Biochemist: The target is a phosphotransferase family protein from Micromonosporaceae, possibly a single domain of it.

Target sequence: PTHTAAERLAHDFGGWRRLASDPPADLDPWARSHLPELCAAADRGLAALDGDTLCHVDVRADNLLLGPDGSVTVVDWPWACRGPAWLDTLLTVVNVQVYGGHDPDALLAARAVAADVDPADLTGVLAGFTGFFLDGARQPPPPGIPTVRAFQRLQGESLLPWLTHRLKP

Starting minibinder: MSEVEKMIEELEEIADKADFESLFAMLEGVLIGLIEMKEEYGEDDEELKKLEKRYDKLKKKAVKRFVKEFMEENN

In silico complex, binder last:
Amino acid sequence: PTHTAAERLAHDFGGWRRLASDPPADLDPWARSHLPELCAAADRGLAALDGDTLCHVDVRADNLLLGPDGSVTVVDWPWACRGPAWLDTLLTVVNVQVYGGHDPDALLAARAVAADVDPADLTGVLAGFTGFFLDGARQPPPPGIPTVRAFQRLQGESLLPWLTHRLKP
Amino acid sequence: MSEVEKMIEELEEIADKADFESLFAMLEGVLIGLIEMKEEYGEDDEELKKLEKRYDKLKKKAVKRFVKEFMEENN
């Protein structure tokens, strides 16, 4: 692929900065009081998206199409890019976190490709996606898909406690 | 039959053998449908409660199977 993960995610990882410039009234109180740190973590995460491993950035919120009849279709867009060997593993754990019931740091530690990664790099990428989801959640819903913002909110709200734990134990 | 109930029935049939991409796509679809039902009919709707119970059981089983296999891989 010709694009890097950093190129593909650069706009998405600006989500905390956009939230900081116009904070919603219902933004989590801890996140509101730590916006500079969250922005810096997302910047760190973007810088960590270097590498030559083939990655498929499968962010479910971007891949869901709701039909007019309420059916759900997952659009499998090939977002192939070059990035770190651990990115797809991290995203898998991010997707599991929506459902809960498991320790996401234990899941990461169990995978060799992720276990020895600088924790600040993992935290940075997590911050980037968390900001992306929370920034997306406040946007107007697309026509015909009124629930996509509710799902993005669930994604962001599920990740935020994990991110907070990683940033300030 | 609601579209959410149809999706739950399909999920019940394939939960033990579907590939994980399909399994998680269906789990996400059912969850979105349940959120929509809750907004339309309210939290106390009896059909919603029955579907949430079925979904919760399937979700826990699916995620447990995935985590077991995820923990067994070398990468």

All structures and binding outcomes here are computed, not measured.

The first mutant is Lys60→Ala + Asn74→Gly. How does it fare?

Structural biologist: The modelled interface improves, making this the current lead. Both sites are in the binder's third helix. Position 60 has no lasting contact either way, and 74 shifts from grazing target Ala112 to grazing Ala110 and Arg111. Elsewhere, binder Phe24 gains contact with target Val96 and a backbone hydrogen bond to Tyr99, so the benefit may be indirect.

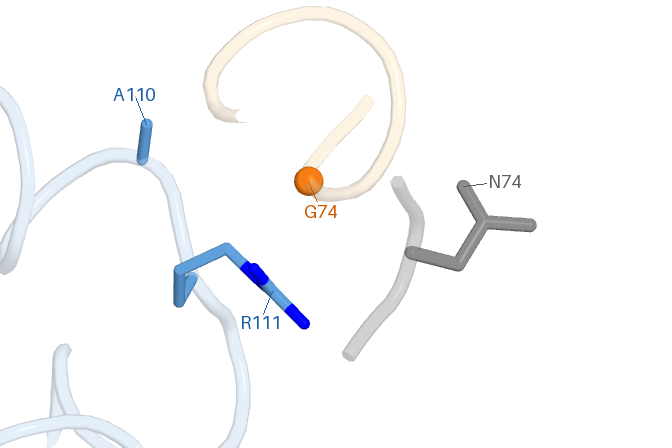
Asn74→Gly near target Ala110 and Arg111, with the old side chain gray, the new orange and target residues blue. In every panel, a dashed line is a polar contact in that particular model; only those that persist from model to model count as bonds in the text.

Biochemist: What about Glu3→His + Glu36→Pro?

Structural biologist: Predicted binding is sharply reduced. In the first helix, His3 reaches target Asp69 and Gly70, where the glutamate had no stable contact. Pro36 still meets target Thr147, but proline lacks the amide hydrogen a helix needs and may distort the second helix.

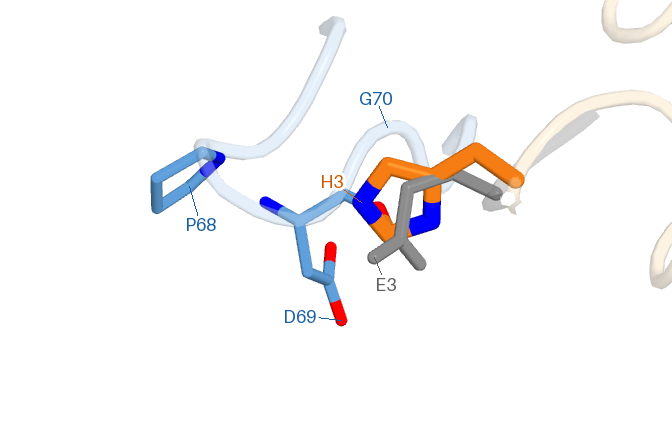
Glu3→His beside target Pro68, Asp69 and Gly70.

Biochemist: And Glu21→Ser + Glu28→Trp, both in the second helix?

Structural biologist: This mutant is far inferior by the score and cannot be placed reliably on the target. Glu21 only brushed target Arg60, but Glu28 lay against Arg60 and Phe151, with a backbone hydrogen bond to Tyr99. A bulky indole may not fit there, though the serine could share the blame.

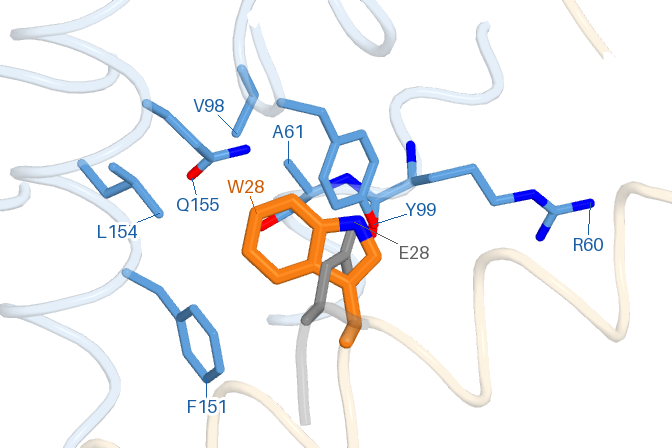
Glu28→Trp among target residues including Arg60, Tyr99 and Phe151.

Biochemist: How does Leu31→Tyr + Gly74→Tyr do?

Structural biologist: The modelled interface deteriorates badly. Tyr31 keeps the leucine's partners, target Phe151 and Leu154, while Tyr74 settles against Ala110, Arg111 and Ala112. However, binder Phe24 loses its Val96 contact and its hydrogen bond to Tyr99. The added bulk may shift how the helices sit.

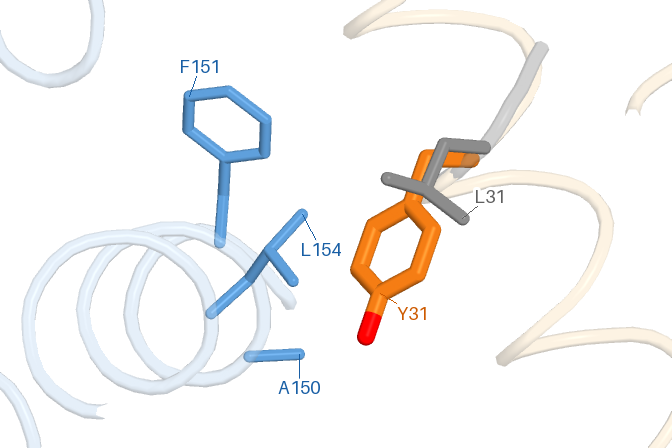
Leu31→Tyr beside target Ala150, Phe151 and Leu154.

Biochemist: What happens with Ile32→Leu alone?

Structural biologist: It is predicted to bind better and becomes the current lead. This second-helix side chain stays on target Phe151 and trades Leu64 for Thr147. Leucine is similarly hydrophobic but branches farther from the backbone, which probably suits both the helix and this patch.

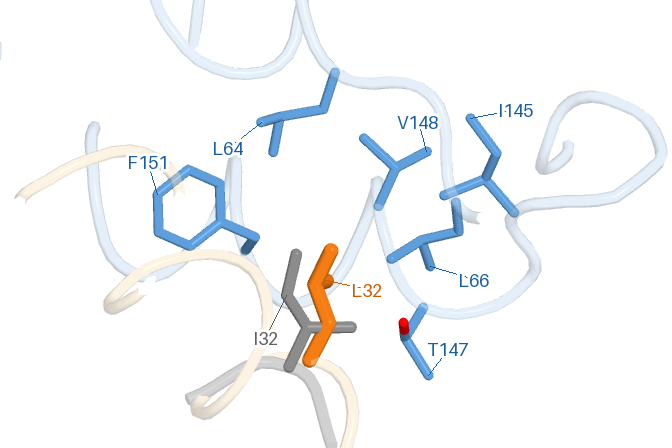
Ile32→Leu among target residues including Leu64, Thr147 and Phe151.

Biochemist: Next is Phe24→Met + Val67→Trp.

Structural biologist: The modelled interaction gets much weaker, with no dependable binding arrangement. Phe24 rested on target Val96 and Tyr99, and Val67, in the third helix, on His102 and Leu107. Losing a flat ring at one site or crowding the other could be responsible.

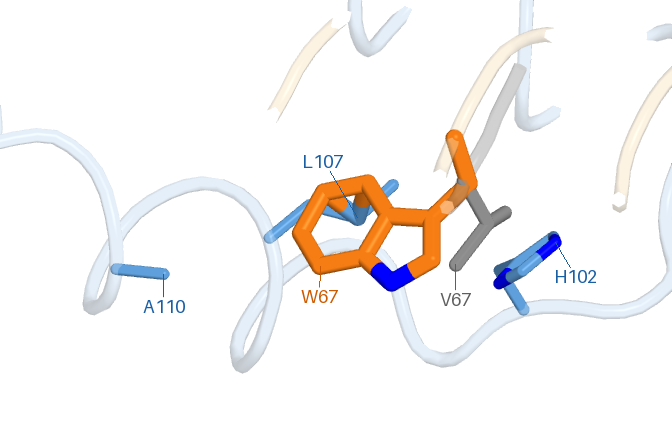
Val67→Trp near target His102, Leu107 and Ala110.

Biochemist: What does Glu21→Ser + Phe24→Thr give?

Structural biologist: Predicted binding is greatly reduced. Ser21 removes a like-charge pairing with target Asp58 but gives up contact with Val74. Thr24 touches target Arg60 instead of Val96 and Tyr99, and binder Glu28 loses its salt bridge to Arg60. Threonine is probably too small and polar to replace the ring, although the edits are not separated.

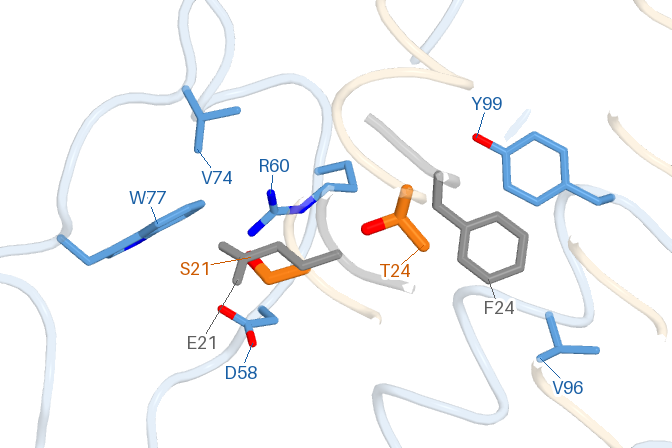
Glu21→Ser + Phe24→Thr with target residues including Asp58, Arg60, Val96 and Tyr99.

Biochemist: And Glu21→Ala + Glu36→Gln?

Structural biologist: It is predicted to bind much worse. Ala21 leaves target Asp58 and Val74, while Gln36 skims Thr147 just as the glutamate did. These small contact changes don't explain so large a drop.

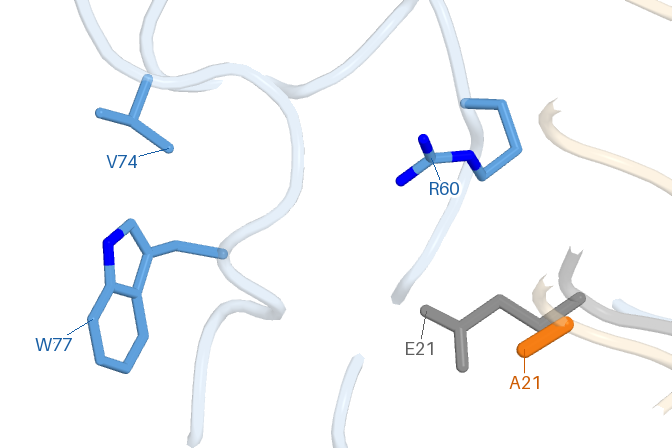
Glu21→Ala near target Arg60, Val74 and Trp77.

Biochemist: What about shortening a side chain, with Glu28→Asp?

Structural biologist: The modelled interaction gets weaker. Aspartate keeps the salt bridge to target Arg60 and hydrogen-bonds to Tyr99, but no longer lies against Arg60 or Leu64. Binder Phe24 also loses Val96, and Leu27 loses Tyr99. Charge alone seems insufficient, and the shorter reach may disturb neighbouring contacts.

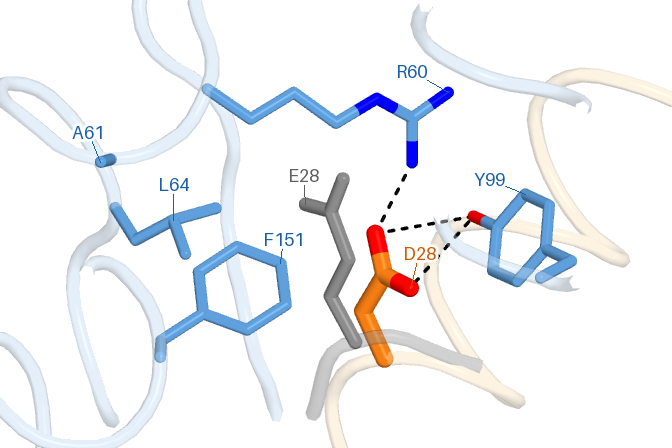
Glu28→Asp with target residues including Arg60, Leu64, Tyr99 and Phe151.

Biochemist: Phe24→Tyr adds just a hydroxyl. What does that do?

Structural biologist: The modelled interface deteriorates markedly. The ring keeps target Tyr99 but leaves Val96 for Arg60 and Asn95, hydrogen-bonding to the Asn95 backbone. Satisfying the hydroxyl probably pulls the ring out of its hydrophobic seat.

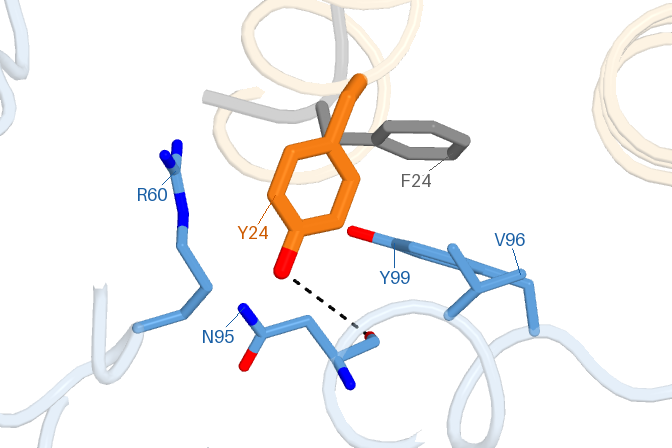
Phe24→Tyr beside target Arg60, Asn95, Val96 and Tyr99.

Biochemist: How about Tyr55→Trp + Phe70→Trp, in the third helix?

Structural biologist: Predicted binding is improved, and the pair is carried into the current lead. Trp55 rests on target Tyr99, which the tyrosine hardly reached. Trp70 keeps target Val93, Leu107 and Arg111 and adds Thr89 and Thr92. It also hydrogen-bonds to the Leu107 backbone, while its own backbone bonds to Arg111. Indole offers a broader face and a hydrogen-bond donor, so either edit could contribute.

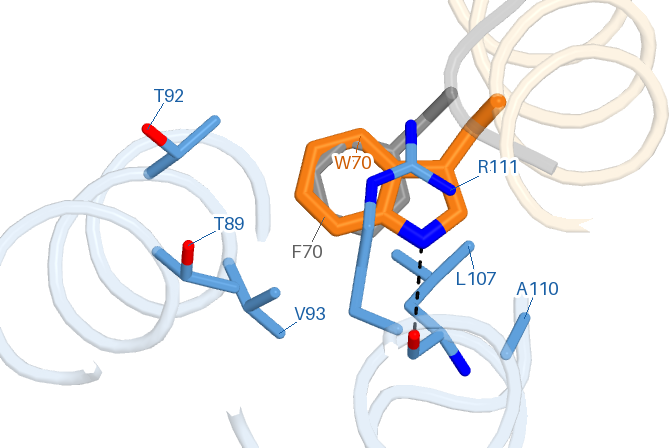
Phe70→Trp among target residues including Thr89, Thr92, Val93, Leu107 and Arg111.

Biochemist: What comes of Met26→Leu + Glu73→Asp?

Structural biologist: Predicted binding is essentially unchanged, so the current lead stays. Position 26, in the second helix, makes no regular target contact with either residue. Near the binder's end, the shorter Asp73 loses the salt bridge to target Arg111, suggesting that this bridge matters little.

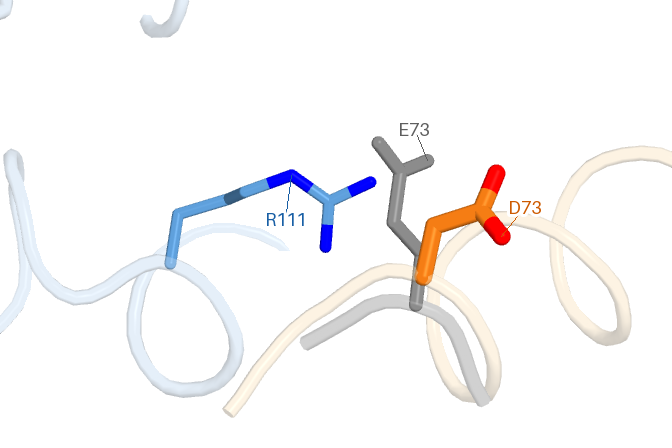
Glu73→Asp next to target Arg111.

Biochemist: And Leu32→Trp?

Structural biologist: That mutant is inferior by the score. Tryptophan retains target Thr147 and Phe151 and adds Leu64, Leu66 and Val148, but binder Ile35 comes off target Ala150. The large ring may prop the helix away, so touching more of the target need not mean fitting better.

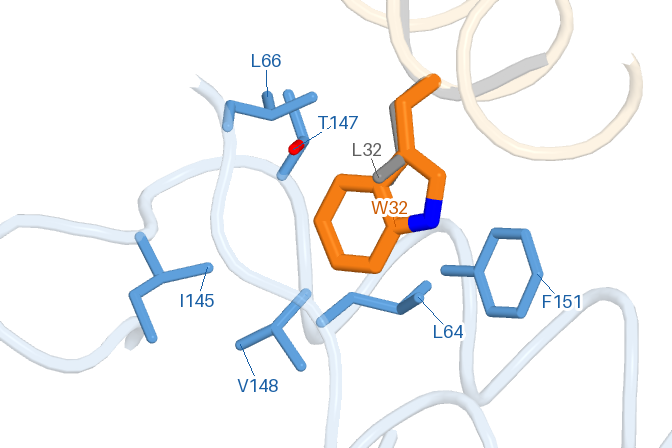
Leu32→Trp among target residues including Leu64, Leu66, Thr147, Val148 and Phe151.

Biochemist: What about Ala62→Val + Met71→Ile, both in the third helix?

Structural biologist: The modelled interaction stays about the same, and neither edit is kept. Position 62 remains off the interface. Met71 covered target Ala106, Leu107 and Ala110, whereas isoleucine only grazes Ala110, a loss that appears tolerable in this pairing.

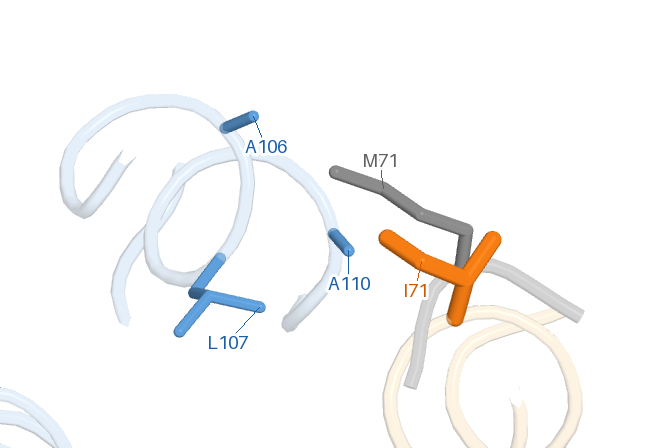
Met71→Ile near target Ala106, Leu107 and Ala110.

Biochemist: How does Trp70→Glu + Glu73→Tyr turn out?

Structural biologist: Predicted binding is drastically reduced, and the binder's placement becomes uncertain. The edits remove Trp70's packing and side-chain hydrogen bond around target Val93 and Leu107, along with Glu73's salt bridge to Arg111. That bridge looked dispensable earlier, so putting a charge in the tryptophan's largely nonpolar site is the likelier cause.

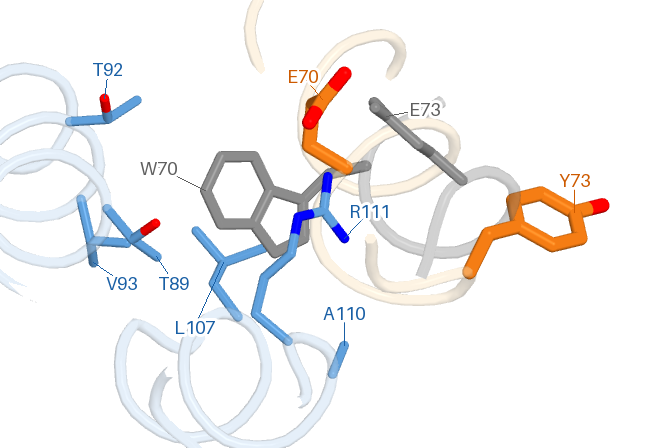
Trp70→Glu + Glu73→Tyr laid onto the earlier design's pose, with target residues including Val93, Leu107 and Arg111.

Biochemist: And a charge reversal, Glu9→Lys?

Structural biologist: It is predicted to bind about as well, and the current lead stands. This first-helix position has no persistent target contact with either charge, which probably explains the indifference.

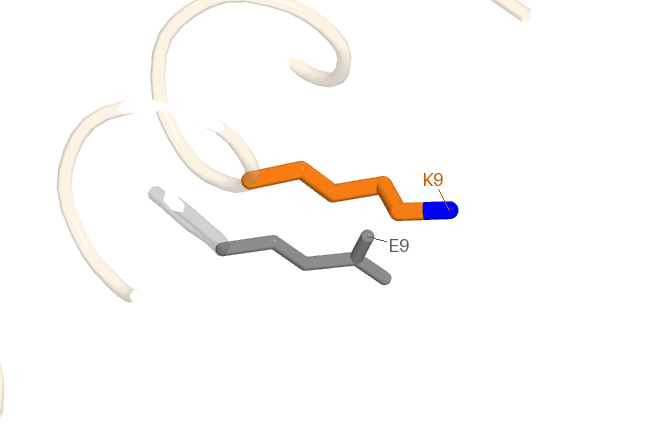
Glu9→Lys, with no target residue close enough to be drawn.

Biochemist: What about Ala25→Glu + Glu28→Gln?

Structural biologist: The modelled interface holds roughly steady, so these edits are not adopted. Position 25 loses a faint contact with target Arg60. Gln28 gives up the salt bridge but still lies against Arg60 and Phe151 and keeps the backbone hydrogen bond to Tyr99. Taken with the aspartate result, this suggests that length matters more than charge at 28.

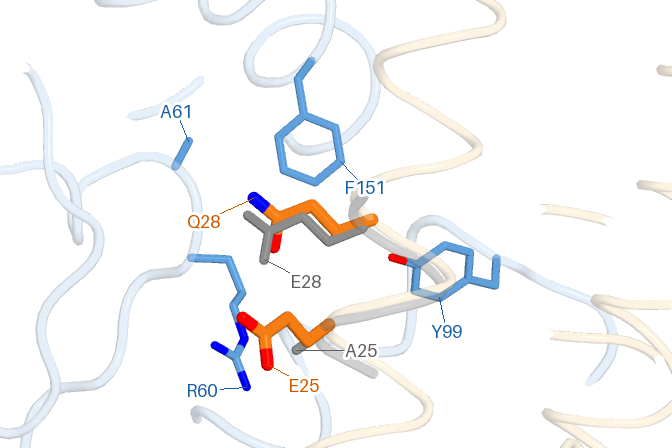
Glu28→Gln + Ala25→Glu near target Arg60, Ala61, Tyr99 and Phe151.

Biochemist: And Met71→Arg?

Structural biologist: The modelled interaction gets weaker. Arginine leaves target Ala106 and Leu107 and only brushes Ala110. Binder Ile35 also loses target Phe151, and Val67 loses His102. Isoleucine shed the same local contacts without evident cost, so the trouble may be a positive charge beside this nonpolar patch.

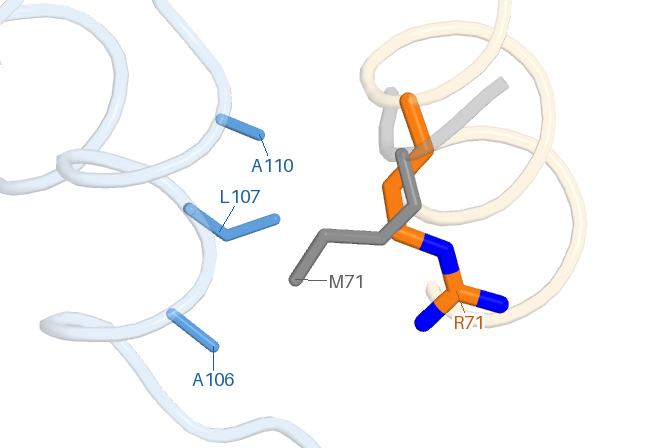
Met71→Arg beside target Ala106, Leu107 and Ala110.

Biochemist: Which design comes out best overall?

Structural biologist: The one carrying Ile32→Leu + Tyr55→Trp + Lys60→Ala + Phe70→Trp + Asn74→Gly. It is predicted to bind far better than the starting design, with a confidently modelled interface.

Final sequence: MSEVEKMIEELEEIADKADFESLFAMLEGVLLGLIEMKEEYGEDDEELKKLEKRWDKLKAKAVKRFVKEWMEEGN

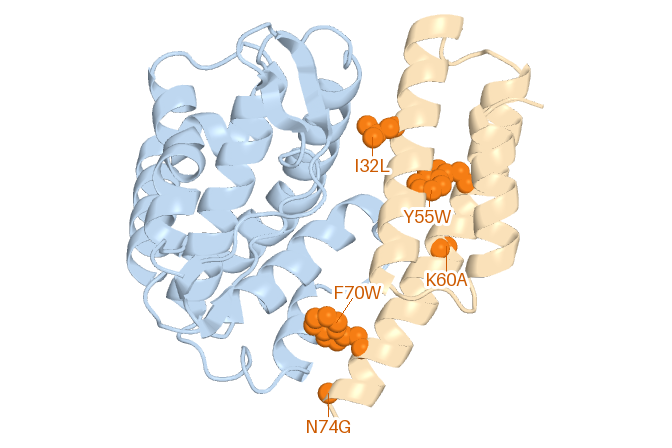
The whole final complex, with the target pale blue, the binder pale orange and side chains that differ from the start as orange spheres.

Biochemist: So what does this target want from a binder?

Structural biologist: The predictions favor a mostly hydrophobic face built from the second and third helices. On the second, they favor phenylalanine at 24 against target Val96 and Tyr99, with Leu27 also on Tyr99. Position 28 suits a side chain of glutamate or glutamine length between target Arg60 and Phe151. Medium aliphatic residues, Leu31, Leu32 and Ile35, cover the target helix running from Thr147 to Leu154.

On the third helix, they favor tryptophans at 55 and 70, seen only as a pair, with the first on target Tyr99 and the second reaching Thr89, Thr92, Val93, Leu107 and Arg111. Binder Val63, Phe66 and Val67 fill in around target Val96, His102 and Leu107, and position 71 does best uncharged. The salt bridges from binder positions 28 and 73 appear optional.

The single edits argue against a hydroxyl on the ring at 24, a shorter acid at 28, tryptophan at 32 and arginine at 71. Less certainly, because they come in pairs, the predictions also disfavor replacing Glu21, proline at 36, a charge at 70, and large aromatics at 28, 31, 67 or 74.